Nanobody design against a TIGR02444 family protein

The target was a TIGR02444 family protein from Hyphomicrobiales.

Target sequence: MQESSSFWNFSLRFYAAPGVADACLDLQDRFGVDVNILLYLLWQAQRGRRLAKTEVEQLIALSQDWQLHVVRPLRDARRFLKDPGPIWSSPEVASLRQRLKQEELIAEHLQQDAMEAAFSNPGEADDRVVAAKANCEAYAGILKVNFPDQQLATLSASLSRQP

Starting nanobody, numbered sequentially rather than by an antibody scheme: QVQLVESGGGLVQPRGSLRLSCAASGFSFSSFSMSWYRQAPGKEREMVSTIEARTGKKNYSDSVKGRFTISRDNAKNTVYLHMNSLKPEDTAVYYCNAEDRFSNPWGQGTQVTVSS

Backbone model:
Amino acid sequence: MQESSSFWNFSLRFYAAPGVADACLDLQDRFGVDVNILLYLLWQAQRGRRLAKTEVEQLIALSQDWQLHVVRPLRDARRFLKDPGPIWSSPEVASLRQRLKQEELIAEHLQQDAMEAAFSNPGEADDRVVAAKANCEAYAGILKVNFPDQQLATLSASLSRQP
Amino acid sequence: QVQLVESGGGLVQPRGSLRLSCAASGFSFSSFSMSWYRQAPGKEREMVSTIEARTGKKNYSDSVKGRFTISRDNAKNTVYLHMNSLKPEDTAVYYCNAEDRFSNPWGQGTQVTVSS
């Protein structure tokens, strides 16, 4: 039996692969991509699942308020505390930042658990490479953007290197 | 598996110098912000220095500013702490920390002891 959260374990491993974090952050910063949704789509593609547009829309809807009210405020606080100015530079403030990072990680994990629980077997069976492209294009279409070919190639190449 | 391994600690005389290294394996080093922390006996773990992944921006605690320098070599997956003008107050276990969106791993630590 594998770990109790296979999506979370995929995210830990895949995000750490060469180029993946940079590709994810680029898509987030340029297009407003939720990296958890992107990683879910790639995780399902690795499992041979091509999601329908409506399933991607459901993931967005499920995630939206959690991101807005929990994850983003924690992240914003943590980011501010990285360099908060001389008044707030004590070791105790740095310790607070570390605790906020841990809460942010918990909040990310809870989002992924909810997404993983939302469907038992989403979409249709398809080839891994075809599914990865189709899933990312469905998400990009909902966002009304096109993802750069270079970032998609990086993510696909890293997905193919997974066992 | 993601691993951080510190090295370079040891016994050194006051006003001496030491270079700590932290080698990373199992992940893309360039995407992580890297930090050094230290913990003296009976005290909280405190930040010593950070270097950001994307910007390369360096930060130092007031207690080490001007004496310590953080650097990174992404080709070698290694972060360094160059410690100069060491004081007995710098005696601690020094820990390497990496941070990205989904993980915040720590090394096991390396002891630095500054004594006459």

All structures and changes in binding described here were predicted by computation, and none was measured.

The first candidate, S103L in CDR3, was predicted to bind worse than the starting design, which remained the incumbent. Ser103 had only grazed the target's Leu12, Lys101 and Leu105, and leucine merely brushed Leu12. The larger hydrophobic side chain apparently found no pocket to fill.

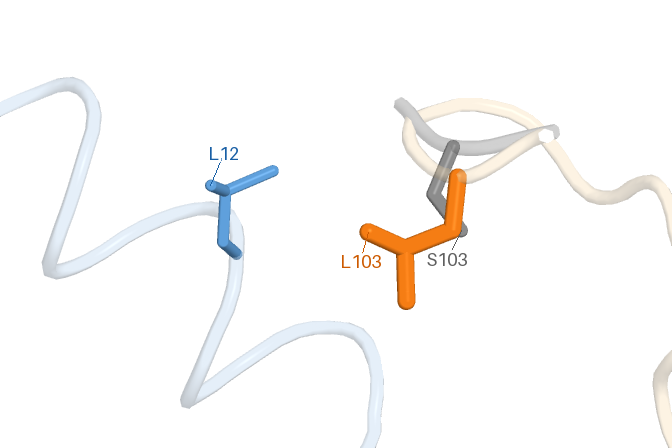
S103L beside target Leu12, with the old side chain gray, the new one orange and target residues blue, as in all close-ups. The close-ups each come from a single predicted structure, whose polar contacts are dashed; a bond that most other predictions lack is treated as absent in the text.

K57L in CDR2 left computed binding about level and was not kept. Lys57 had formed a salt bridge with the target's Asp83, whereas leucine made no lasting contact. That charge pair seemed to contribute little.

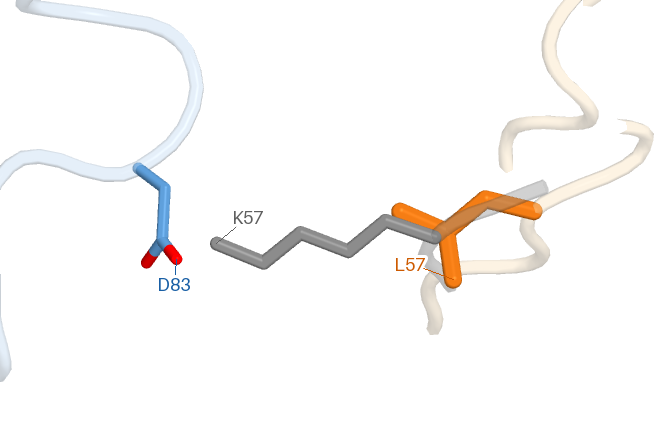
K57L with target Asp83.

With N97D+N104I in CDR3, computed binding went down sharply. Asn97 had lightly touched the target's Gln98 and Asn104 had rested against its Lys101, but the candidate had no reliable pose. The effects of the added charge and the added hydrophobic group could not be separated.

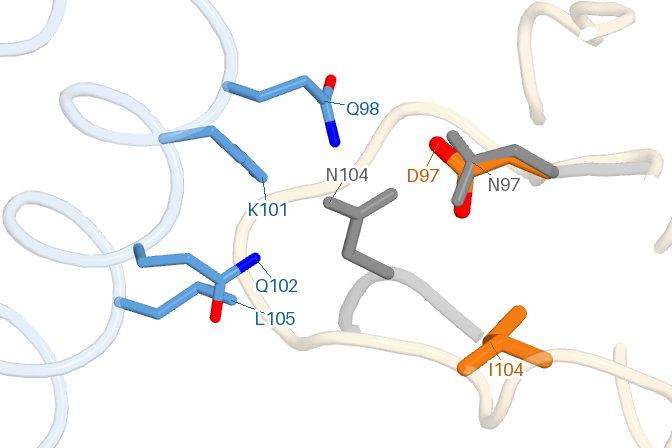
N97D+N104I laid onto the incumbent's pose, with target Gln98, Lys101, Gln102 and Leu105.

F27W in CDR1 was predicted to bind better and became the incumbent. Phe27 had packed against the target's Ala16, and tryptophan reached Leu12 as well. Its broader ring probably covered more of this helix's nonpolar surface.

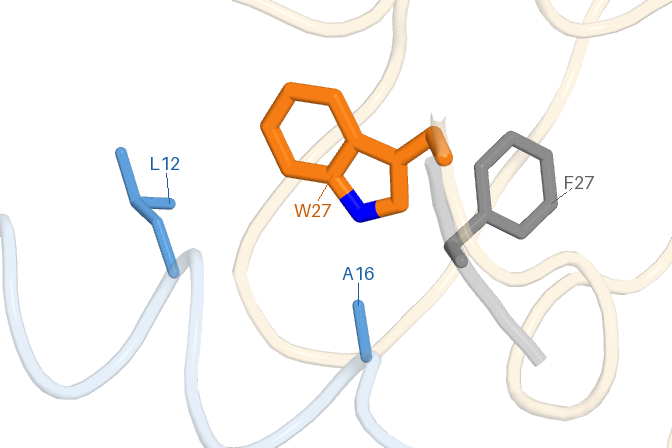
F27W with target Leu12 and Ala16.

Computed binding fell steeply with N104D. This CDR3 residue exchanged its packing against the target's Lys101 for a hydrogen bond to Gln98. An acid might have seemed suited to a nearby lysine, but no salt bridge formed, and the contacts did not explain so large a drop.

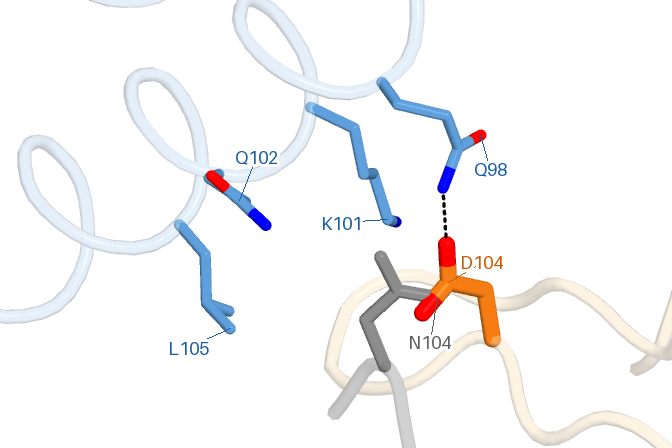
N104D with target Gln98, Lys101, Gln102 and Leu105.

The CDR3 replacement D100Y was predicted to bind worse. Asp100 had packed against the target's Tyr15 and made a backbone hydrogen bond to its Lys101. Tyrosine lay against Leu12, Tyr15 and Ala16, hydrogen bonding to the backbones of Leu12 and Ala16, and binder Ser28, Phe32 and Tyr37 also gained contacts. However, both residue 100 and Asn104 lost hold of target Lys101, suggesting that the ring gained one helix at the expense of another.

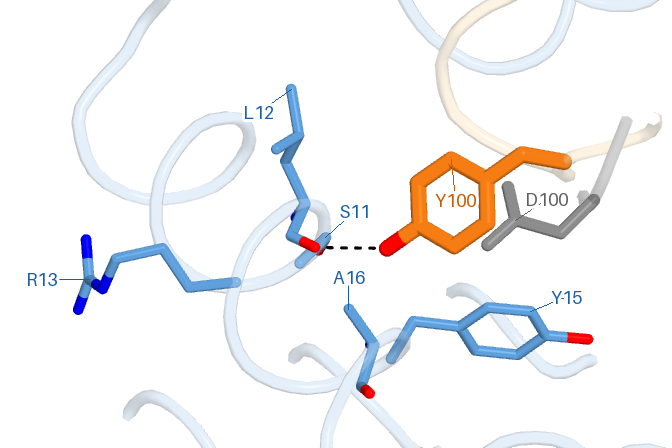
D100Y with target Ser11, Leu12, Arg13, Tyr15 and Ala16.

F102I, also in CDR3, sent computed binding far down. Phe102 had nestled among the target's Trp8, Ser11, Leu12, Tyr15 and Leu39, and with isoleucine no dependable pose emerged. A short, branched side chain probably could not fill the space occupied by a flat ring.

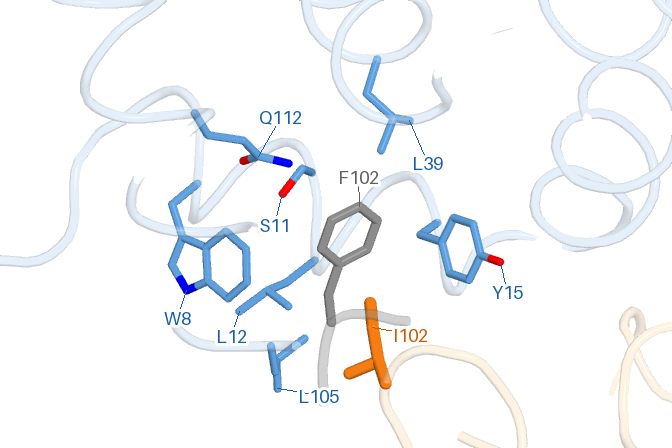
F102I with target Trp8, Ser11, Leu12, Tyr15, Leu39, Leu105 and Gln112.

F102L was predicted to bind much worse too. Leucine still met the target's Leu12 and Tyr15 but no longer reached Trp8, Ser11 or Leu39. Hydrophobicity alone appeared insufficient in this largely aromatic and aliphatic pocket.

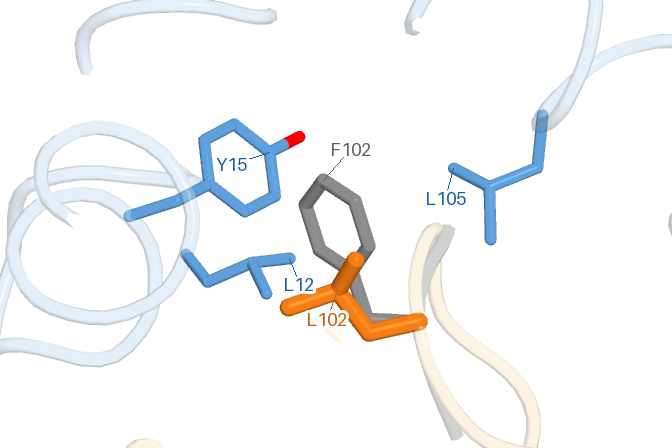
F102L with target Leu12, Tyr15 and Leu105, the incumbent laid onto the candidate's pose.

For T55D+D100N, computed binding went up, and both replacements entered the incumbent. CDR2 residue 55 had no persistent target contact before or after. Asn100 retained the aspartate's packing on target Tyr15 and backbone hydrogen bond to Lys101, while binder Phe102 lost contact with Leu12. The contacts did not account for the gain, and neither replacement could be credited alone.

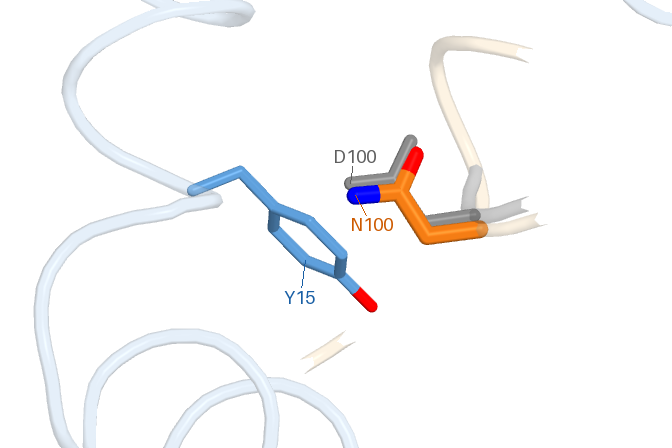
D100N with target Tyr15.

N100F+R101I in CDR3 was predicted to bind far worse, and its pose was uncertain. Besides replacing the small Asn100 with a ring, it removed Arg101, which had packed against the target's Tyr15 and Val35, hydrogen bonded to Gln28 and formed a salt bridge with Glu108. Isoleucine could supply neither polar interaction, although either replacement might have caused the drop.

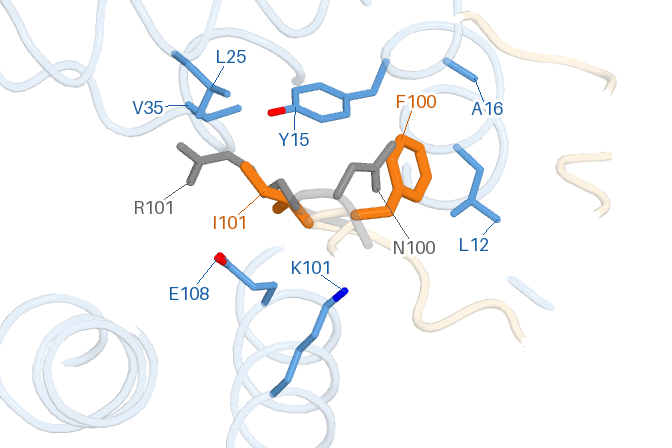
N100F+R101I with target Leu12, Tyr15, Ala16, Leu25, Val35, Lys101 and Glu108.

E99I in CDR3 raised computed binding and was carried forward. Glu99 had formed salt bridges with the target's Arg78 and Arg97 and packed against its Lys101. Isoleucine gave up the bridges and lay along Lys101, Gln102 and Leu105, and the pose shifted. Binder Ser35 gained a hydrogen bond to target Gln98, against which Thr50 now packed, and Glu52 went from a salt bridge to packing with target Lys82. Binder Arg54 lost a salt bridge to Asp29, and Asn100 its backbone bond to Lys101. Nonpolar packing along the helix, together with the new seating, plausibly outweighed these losses.

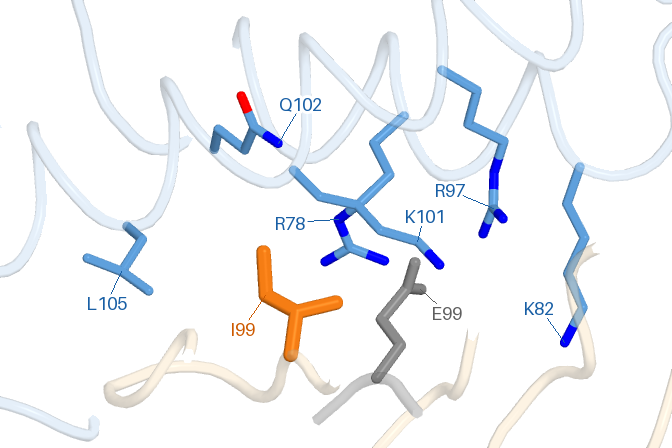
E99I with target Arg78, Lys82, Arg97, Lys101, Gln102 and Leu105.

Computed binding went down with R101M. Methionine preserved the arginine's packing against the target's Tyr15, Val35 and Glu108 but lost the hydrogen bonds to Tyr15 and Gln28 and the salt bridge to Glu108. Binder Arg54 also switched its salt bridge from Asp22 to Asp29. Arginine's polar tip seemed worth having even with the target's positive Arg75 close by.

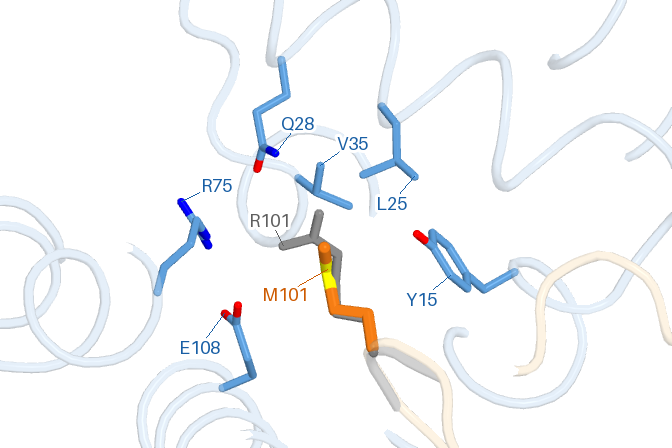
R101M with target Tyr15, Leu25, Gln28, Val35, Arg75 and Glu108.

R101Y was predicted to bind much worse. Tyrosine kept the packing, extended it to target Leu25 and hydrogen bonded to Arg75 and Glu108, but lacked the salt bridge and the bonds to Tyr15 and Gln28. Binder Ser35, Glu52 and Arg54 lost their contacts with Gln98, Lys82 and Asp22, respectively. The rigid ring may have unsettled the wider interface.

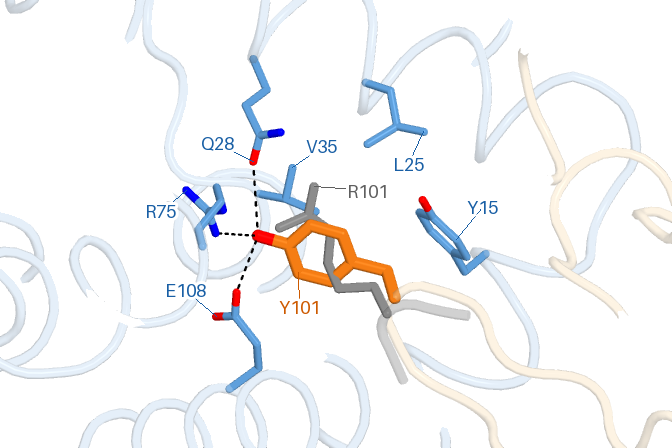
R101Y with target Tyr15, Leu25, Gln28, Val35, Arg75 and Glu108.

With F102G, computed binding dropped a long way. In the incumbent, Phe102 contacted the target's Trp8, Ser11, Tyr15, Val35 and Leu39, while the glycine candidate had no trustworthy pose. Removing the side chain presumably emptied the pocket and loosened CDR3.

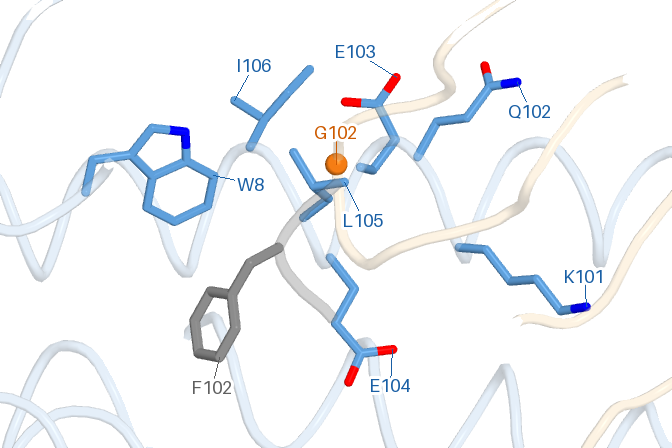
F102G laid onto the incumbent's pose, with target Trp8, Lys101, Gln102, Glu103, Glu104, Leu105 and Ile106.

S35L, at the end of CDR1, was predicted to bind far worse and could not be placed reliably. Leucine could not reproduce the serine's hydrogen bond to target Gln98, and its bulk may have crowded that residue.

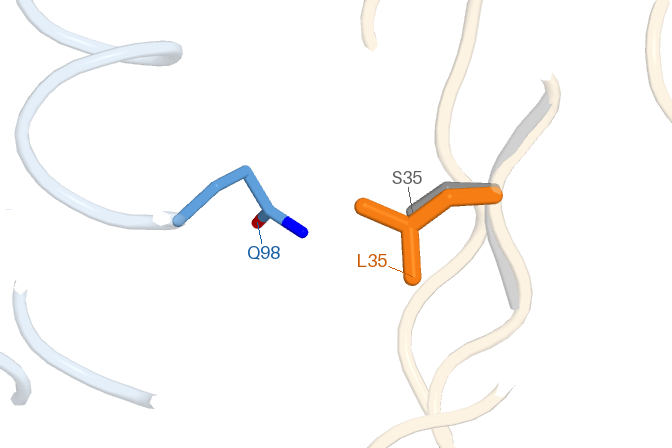
S35L laid onto the incumbent's pose, with target Gln98.

A large fall in computed binding followed R101W, which left the pose in doubt. Tryptophan had no positive charge to offer the target's Glu108 and was probably too broad for a site suited to arginine's slender, flexible chain.

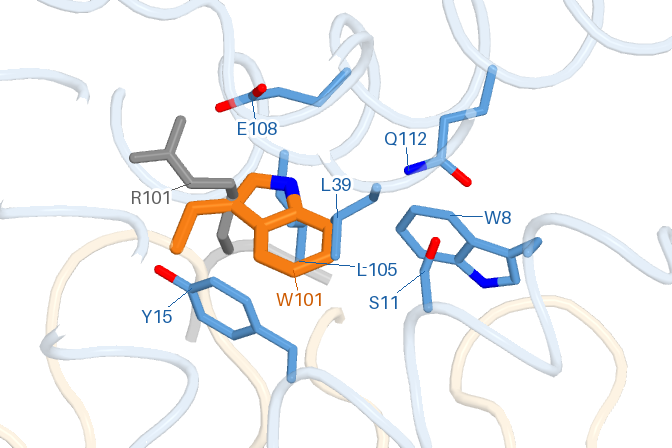
R101W with target Trp8, Ser11, Tyr15, Leu39, Leu105, Glu108 and Gln112.

F102Y was predicted to bind much worse and yielded no credible pose. It added only a hydroxyl to the ring lying among the target's Trp8, Tyr15, Val35 and Leu39. The pocket likely had neither room nor a well-placed partner for that polar group.

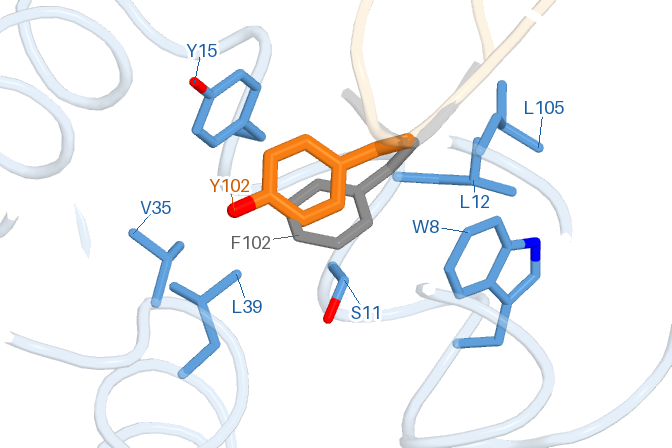
F102Y laid onto the incumbent's pose, with target Trp8, Ser11, Leu12, Tyr15, Val35, Leu39 and Leu105.

The best design overall carried F27W+T55D+E99I+D100N. It was predicted to bind far better than the starting nanobody, and its interface was modelled with confidence.

Final sequence: QVQLVESGGGLVQPRGSLRLSCAASGWSFSSFSMSWYRQAPGKEREMVSTIEARDGKKNYSDSVKGRFTISRDNAKNTVYLHMNSLKPEDTAVYYCNAINRFSNPWGQGTQVTVSS

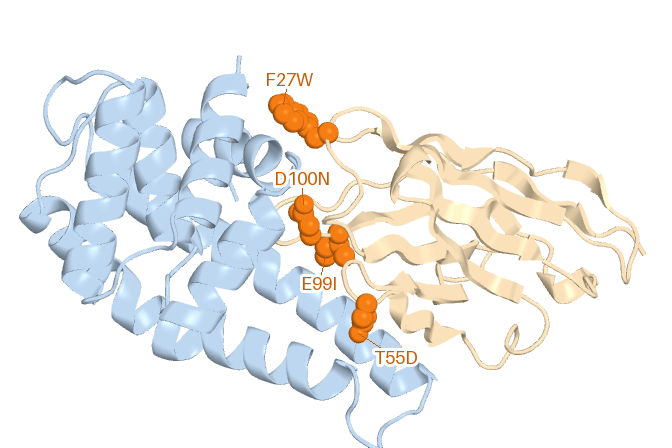
The final complex, with the target pale blue, the binder pale orange and side chains that differ from the start as orange spheres.

For this target, the predictions favored a CDR3 anchored by Arg101 and Phe102. Binder position 102 called for an unsubstituted phenyl ring among target Trp8, Tyr15, Val35 and Leu39. Position 101 called for a long, positive side chain able to pack against Tyr15 and Val35 while bonding to Gln28 and Glu108. Beside them, the models preferred hydrophobic isoleucine at 99, along target Lys101, Gln102 and Leu105, and a small polar residue at 100, against Tyr15.

In CDR1, the predictions favored a broad aromatic at 27, which finally rested on target Arg13 and Ala16, and a small hydrogen-bonding residue at 35, facing Gln98. CDR2 supplied charge pairs in the final model: binder Glu52 with target Arg97 and Lys101, Arg54 with Asp22, and Asp55 with Lys82. Their individual value was not isolated, and the salt bridges originally made by binder residues 57 and 99 appeared dispensable.

The predictions argued against neutral residues at binder position 101, smaller or hydroxylated side chains at 102, a large ring at 100, leucine at 35 or 103, and aspartate at 104. Added bulk raised computed binding where it extended packing along a target helix, as at 27, but lowered it where established contacts were displaced.